Biochemist: The target is an EthD domain-containing protein from Mesorhizobium sp. 131-2-1: MAKMLVIYKTPADPEAFDRHYFEVHVPLAKKLPGLRRYDISRRPIIKRSAGEMPYLVGTLYFDSLADMQSAFATEIGIACAADRRILAPGDDDLTMLLFDVDEV

The starting binder is a nanobody of 122 residues: QVQLQESGGGLVQAGGSLRLSCAVSGSTFIAVRMGWYRQAPGKQREFVASIFRDGATIYRDSVKGRFTISRDNAKNTVYLQMNSLKPEDTAVYYCNALFVLSGDGERVKEYWGQGTQVTVSS

Predicted complex (target, then binder):
Amino acid sequence: MAKMLVIYKTPADPEAFDRHYFEVHVPLAKKLPGLRRYDISRRPIIKRSAGEMPYLVGTLYFDSLADMQSAFATEIGIACAADRRILAPGDDDLTMLLFDVDEV
Amino acid sequence: QVQLQESGGGLVQAGGSLRLSCAVSGSTFIAVRMGWYRQAPGKQREFVASIFRDGATIYRDSVKGRFTISRDNAKNTVYLQMNSLKPEDTAVYYCNALFVLSGDGERVKEYWGQGTQVTVSS
């Protein structure tokens, strides 16, 4: 199993962000080949550490890191990455982590 | 430099049809995504439909089955066929295009058209 963890900072216009995210981004991302599950954080997020509070945490689930990389090489995957830049135009507006998962 | 020009709007009775067109000029690249949004007076602009470079489509639920988006890459044009029109479809319809500007896919540019009015009378 592999995960993509997408952590958005508070956008300049949260209402506009939410409209675009749910009307445009989510339906697009649900078309990613090999996507097994897609979930998001419910507000409020409880942060147990120092640093900036996240606005929204999205998690996409794939069978492997290889399958995830293949999905994002497709036309839908390219469009998802491009649309993510609409949601988070600045380099500091999101943190994105891609990794394989081990159960411990 | 990139410009989007909508056409095909107008007045139509409920149950009727219209076909919107949007021509892209000023680019030799094919937009990764093209789409349509709409805005009624006093309301927020809302997503209608989008089509991707590979032909995949997404629709707002309220238009699914009535509207069809298509693109002609050779003409750099996107179309919206609107059937079974309802008064609640009345809005200014905006064309939208999303381009990838870098080889790594991390730089993008979004362009909007001027809008075309669609009015559906009962």

Where do they meet?

Structural biologist: On a helical surface formed by target residues from Arg19 to Lys31 and from Glu75 to Ile86. Every structure and effect on binding here is a computed prediction, presumably a reasonable guess, but not a measurement. Numbering runs sequentially along each chain, with no antibody scheme.

The binder's CDR1 sets Val32 against target Ala79 and pairs Arg33 with target Asp83. CDR2 spans both stretches, touching target Pro27, Leu28, Lys31, Glu75, Ile76 and Ala79, while CDR3 covers target Ala82, Arg85 and Ile86. Framework residues Gln44, Phe47 and Arg60 meet target Arg19, Val24 and Glu23, respectively.

Biochemist: Let's compare each candidate with its parent, the best design so far. Does Val32Ile/Val100Trp weaken or strengthen the binder's association with the target?

Structural biologist: It is predicted to weaken it greatly. In the parent, Val32 rests on target Ala79, and Val100 grazes target Ile78 and Ala82. The candidate has no reliable placement on the target, so its contacts are unknown. Both side chains grow and may crowd the helix, but I can't separate their effects.

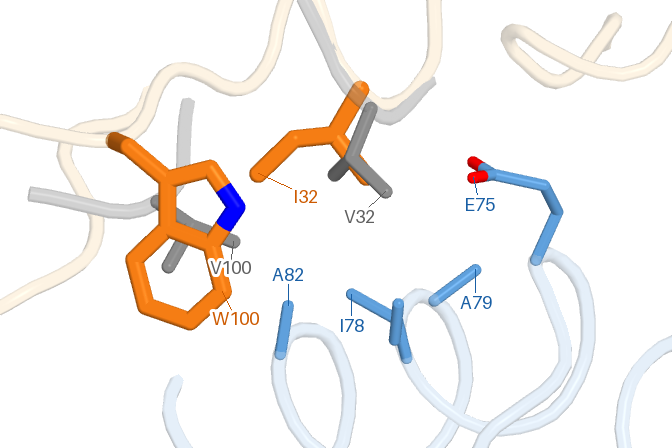
Val32Ile/Val100Trp overlaid on the parent's pose near target Glu75, Ile78, Ala79 and Ala82, with old side chains gray, new ones orange and target residues blue. In every panel, a dashed line is a polar contact in that particular model; the discussion ignores those that don't recur across predictions.

Biochemist: What does Arg53Gly do to the binder's affinity?

Structural biologist: It sharply lowers the predicted affinity. Arg53, in CDR2, lies against target Glu75 and forms a salt bridge with it. Glycine offers neither charge nor a side chain to pack, which may be why no convincing complex emerges.

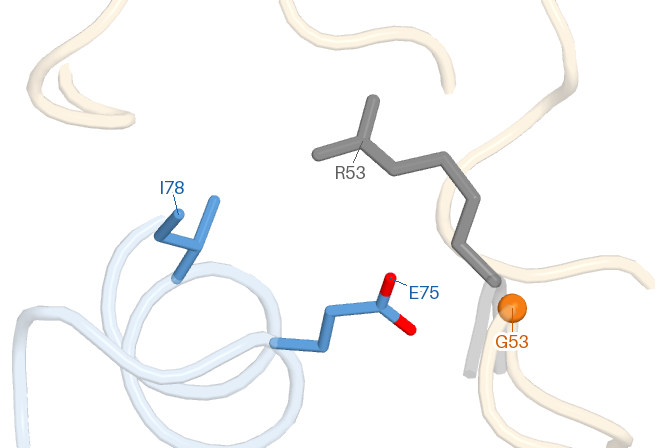
Arg53Gly beside target Glu75 and Ile78.

Biochemist: Say what Val32Ala does to the interaction.

Structural biologist: It loosens the modelled interaction considerably, leaving the binder's position uncertain. Alanine lacks valine's two methyl branches, so it probably falls short of target Ala79, whose own side chain is too small to close the gap.

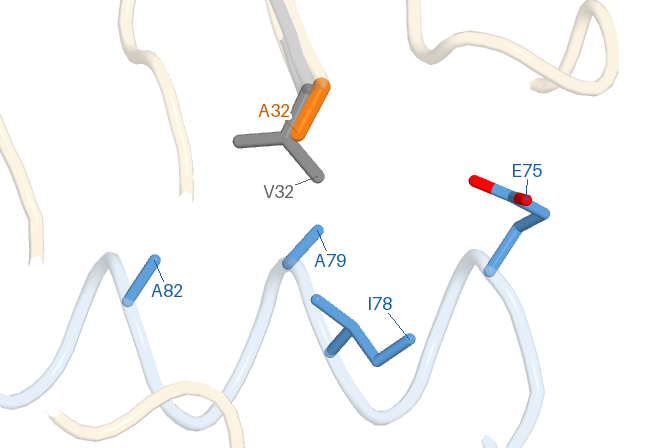
Val32Ala with target Glu75, Ile78, Ala79 and Ala82.

Biochemist: Does Val108Thr disrupt the association?

Structural biologist: Yes, severe disruption is predicted, with no dependable bound arrangement. Val108, in CDR3, sits against target Ala82 and Arg85. Threonine has nearly the same shape but trades a methyl for a hydroxyl, and I suspect that burying this polar group is costly.

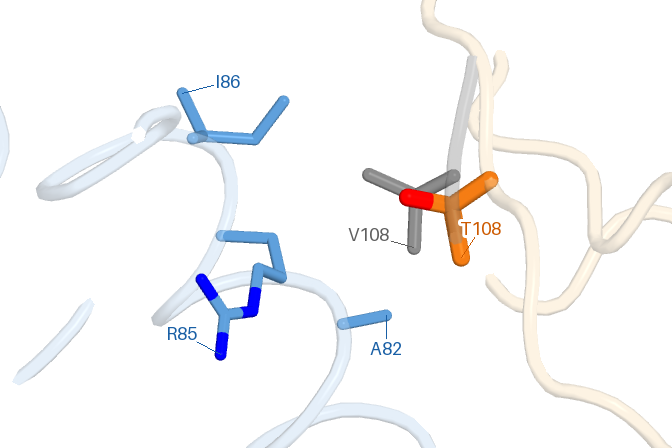
Val108Thr overlaid on the parent's pose near target Ala82, Arg85 and Ile86.

Biochemist: Does Val32Phe weaken or strengthen the association?

Structural biologist: It is expected to weaken it greatly. Valine's contact with target Ala79 gives way to an unresolved interface. A target alanine lets the binder approach the helix closely, perhaps too closely to accommodate an aromatic ring easily.

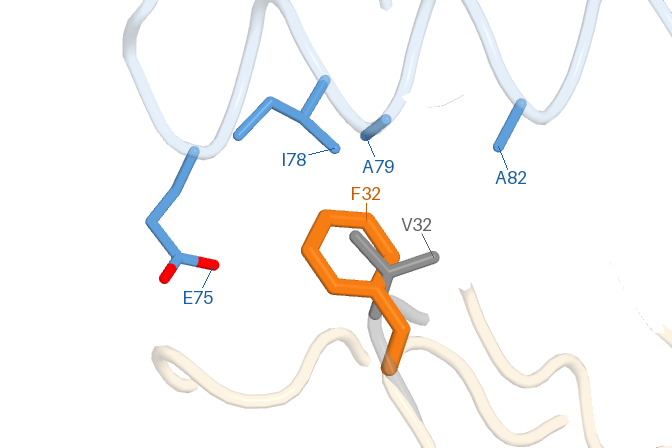
Val32Phe with target Glu75, Ile78, Ala79 and Ala82.

Biochemist: What does Val32Phe/Asp54Asn do to affinity?

Structural biologist: It lowers the computed affinity. Phe32 reaches target Ile78 as well as Ala79, but Asn54 in CDR2 only brushes target Glu75 and Ile76, where Asp54 packs against Glu75. Binder Gln44 gains a hydrogen bond to target Glu15, while Arg53 loses its packing against target Glu75, and Ile58 against target Lys31.

The setback is smaller than with Val32Phe alone, so Asp54Asn seems to soften the ring's cost, possibly by letting CDR2 shift.

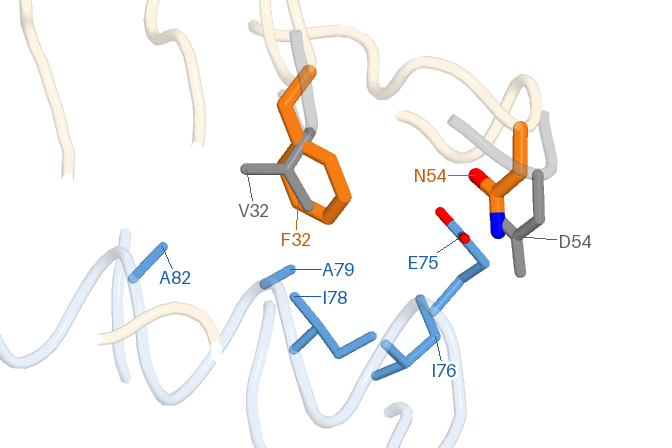
Val32Phe/Asp54Asn with target Glu75, Ile76, Ile78, Ala79 and Ala82.

Biochemist: Tell me what Arg53Asn/Thr57Val does to the interaction.

Structural biologist: It loosens the predicted interaction drastically, and the new contacts can't be assigned. Neutral asparagine cannot keep the salt bridge to target Glu75. Thr57, also in CDR2, has a backbone hydrogen bond with target Lys31, but this pair doesn't reveal what valine does there.

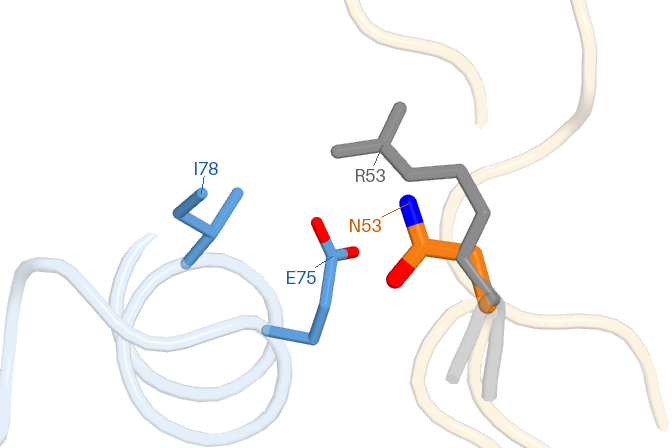
Arg53Asn overlaid on the parent's pose near target Glu75 and Ile78.

Biochemist: Does Arg53Asn alone disrupt the association?

Structural biologist: Yes, severely in the prediction, again without a trustworthy placement. Thr57Val is therefore not needed for the damage. Losing the reach and charge that engage target Glu75 is the likely cause.

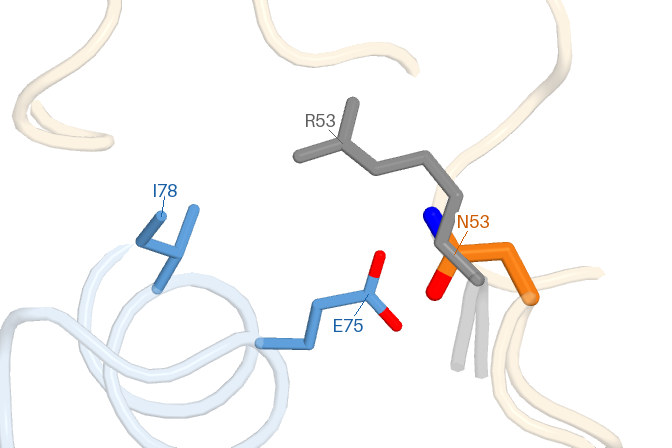
Arg53Asn beside target Glu75 and Ile78.

Biochemist: Does Arg53Lys weaken or strengthen the association?

Structural biologist: It greatly weakens the modelled association, and the binder finds no clear seat. Lysine is still positive, so charge alone appears insufficient. Arginine's longer side chain ends in a flat guanidinium group that can donate paired hydrogen bonds, which may suit the carboxylate of target Glu75 better.

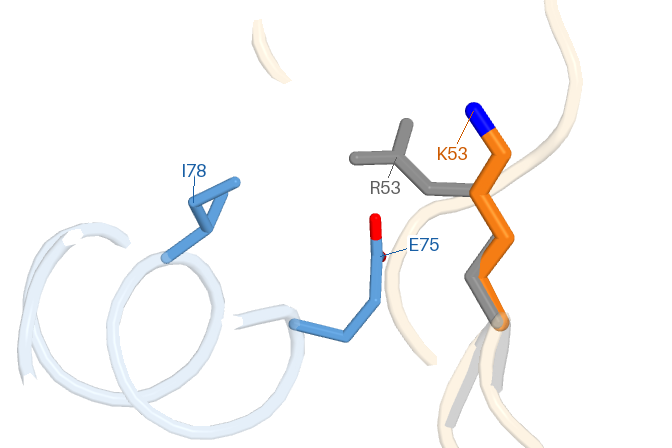
Arg53Lys overlaid on the parent's pose near target Glu75 and Ile78.

Biochemist: What does Leu98Phe/Val108Trp do to affinity?

Structural biologist: Predicted affinity falls steeply. In the parent's CDR3, both residues touch target Ala82, with Leu98 also meeting target Ile86 and Val108 meeting target Arg85. The candidate yields no credible complex. Two aromatic side chains may overfill this patch, though either could be responsible.

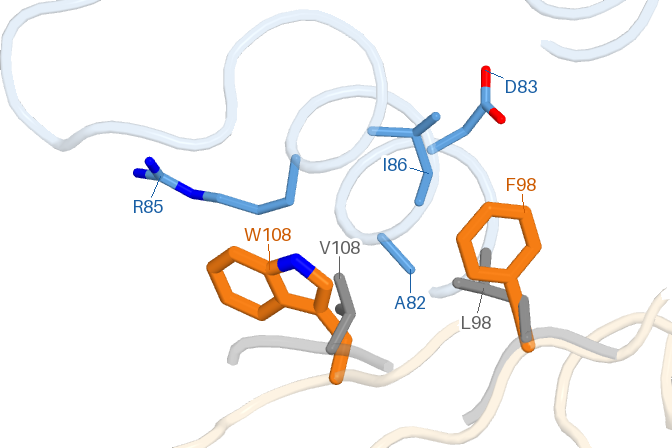
Leu98Phe/Val108Trp overlaid on the parent's pose near target Ala82, Asp83, Arg85 and Ile86.

Biochemist: Say what Gly103Pro/Glu106Asp does to the interaction.

Structural biologist: It tightens the predicted interaction, and this candidate becomes the parent. Both changes are in CDR3. Gly103 has no consistent contact, whereas Pro103 lightly touches target Ile78. Asp106 keeps glutamate's salt bridge to target Arg85 and adds a backbone hydrogen bond with it.

Proline may stiffen the loop, and the shorter acid may draw it closer, but neither change can take the credit alone.

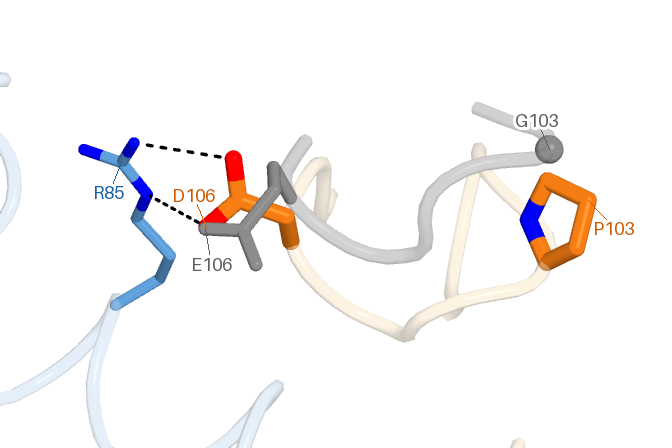
Gly103Pro/Glu106Asp with target Arg85.

Biochemist: Does Val108Met disrupt this parent's association with the target?

Structural biologist: Yes, it is expected to disrupt it badly. Valine fits against target Ala82 and Arg85, while with methionine the binding geometry is uncertain. Methionine is hydrophobic too, but longer and unbranched, suggesting that compact shape matters here as well.

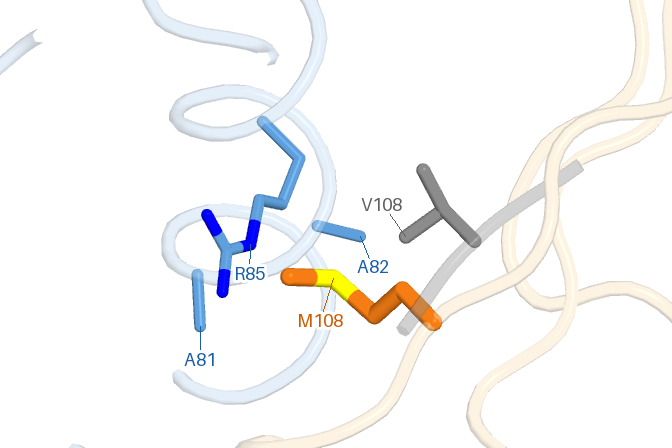
Val108Met with target Ala81, Ala82 and Arg85.

Biochemist: Does Leu98Gly weaken or strengthen the association?

Structural biologist: The computed association is far weaker, with no well-defined complex. Glycine removes the side chain that covers target Ala82 and Ile86, probably leaving a gap and perhaps making the base of CDR3 more flexible.

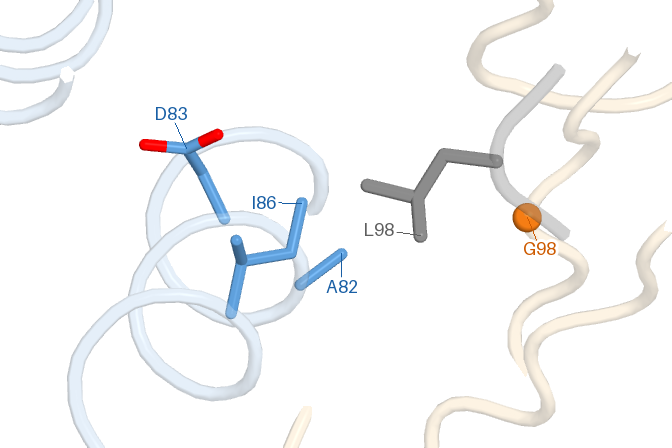
Leu98Gly with target Ala82, Asp83 and Ile86.

Biochemist: What does Phe99Tyr/Glu110Gln do to affinity?

Structural biologist: Nothing meaningful; predicted affinity holds steady. CDR3 position 99 makes no lasting target contact with either ring, and Gln110 leans on target Ile86 just as Glu110 does. That contact apparently needs no charge. Neither change is carried forward.

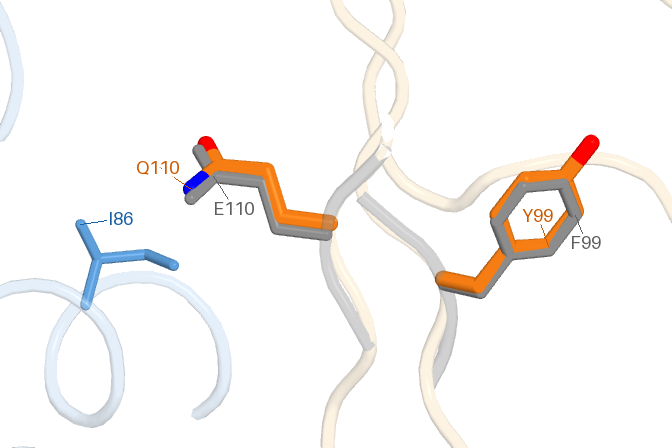
Phe99Tyr/Glu110Gln with target Ile86.

Biochemist: Tell me what Val32Phe does to the interaction in the current parent.

Structural biologist: It loosens the modelled interaction greatly, as it does in the starting design. No reliable arrangement replaces valine's packing against target Ala79, so the altered CDR3 doesn't seem to make room for the ring.

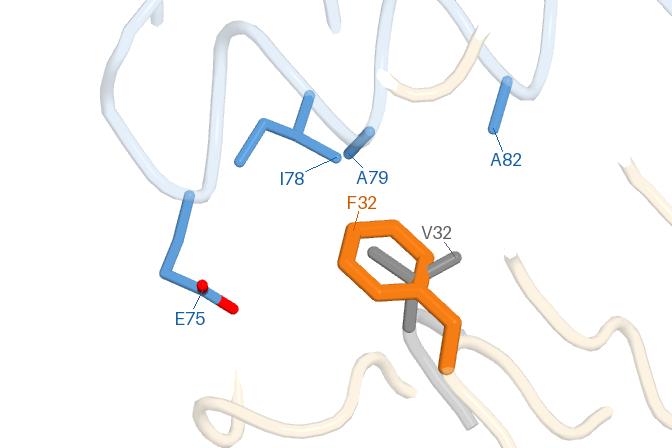
Val32Phe near target Glu75, Ile78, Ala79 and Ala82.

Biochemist: Does Phe52Tyr disrupt the association?

Structural biologist: No, it is predicted to promote it strongly, and this candidate becomes the parent. Either ring at this CDR2 position lies against target Leu28 and Ala79. Nearby, binder Asp54 gains packing against target Ile76, and Ala56 against target Lys31, while framework Phe47 loses its contact with target Glu23.

The added hydroxyl may settle CDR2 more snugly across the site. No hydrogen bond from it to the target is evident, however, so the contacts only partly explain such a large gain.

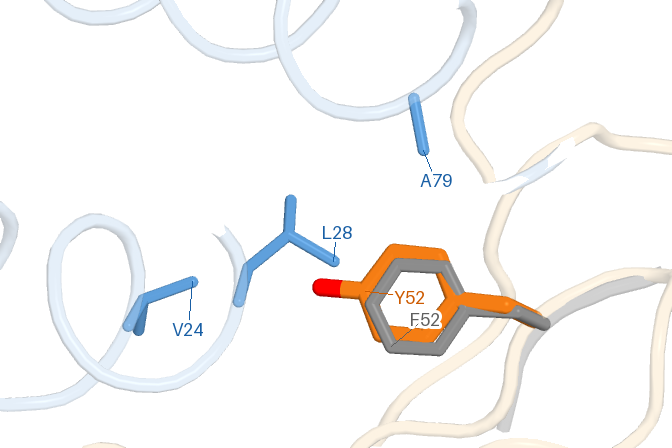
Phe52Tyr with target Val24, Leu28 and Ala79.

Biochemist: Does Ile58Leu/Gly105His weaken or strengthen the association?

Structural biologist: Neither, by the prediction, so the parent stays. Leu58 keeps isoleucine's contacts with target Pro27 and Leu28 and adds Lys31, which binder Ala56 no longer packs against. In CDR3, His105 rests on target Ile78 but gives up glycine's backbone-to-backbone hydrogen bond with target Ala82. The gains and losses plausibly cancel.

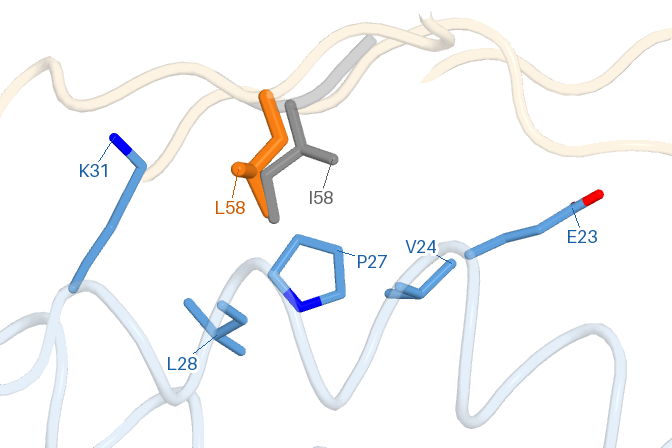
Ile58Leu with target Glu23, Val24, Pro27, Leu28 and Lys31.

Biochemist: Which design comes out best overall?

Structural biologist: The one carrying Phe52Tyr/Gly103Pro/Glu106Asp. It is predicted to bind far better than the start, with a confidently modelled interface: QVQLQESGGGLVQAGGSLRLSCAVSGSTFIAVRMGWYRQAPGKQREFVASIYRDGATIYRDSVKGRFTISRDNAKNTVYLQMNSLKPEDTAVYYCNALFVLSPDGDRVKEYWGQGTQVTVSS

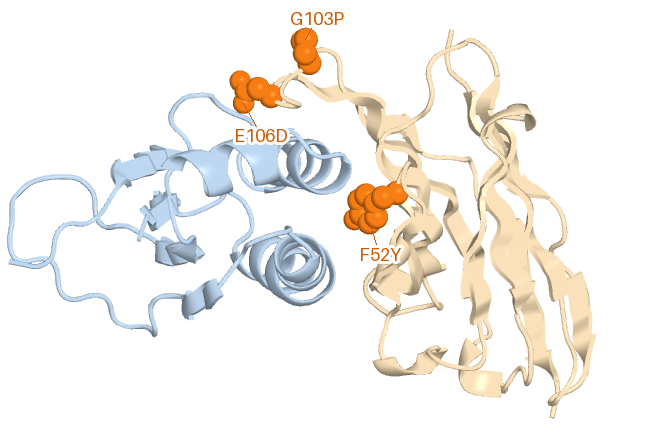
The whole final complex, with the target pale blue, the binder pale orange and the Phe52Tyr/Gly103Pro/Glu106Asp side chains as orange spheres.

Biochemist: So what does this target want from a binder?

Structural biologist: The predictions favor closely sized aliphatic side chains over the target's alanines: Val32 on Ala79, and Leu98 and Val108 around Ala82. Salt bridges surround that packing, joining binder Arg53, Arg33, Arg60 and Asp106 to target Glu75, Asp83, Glu23 and Arg85, respectively, although no candidate probes Arg33 or Arg60.

They also favor tyrosine at binder position 52, spanning target Leu28 and Ala79, and Pro103 together with Asp106 in CDR3. Binder positions 99 and 110, and 58 and 105, appear tolerant, at least of the paired changes discussed.

They argue against shrinking or enlarging Val32, stripping Leu98 of its side chain, making Val108 polar or longer, and replacing Arg53, even with lysine. At these positions, shape seems to matter as much as general chemical class.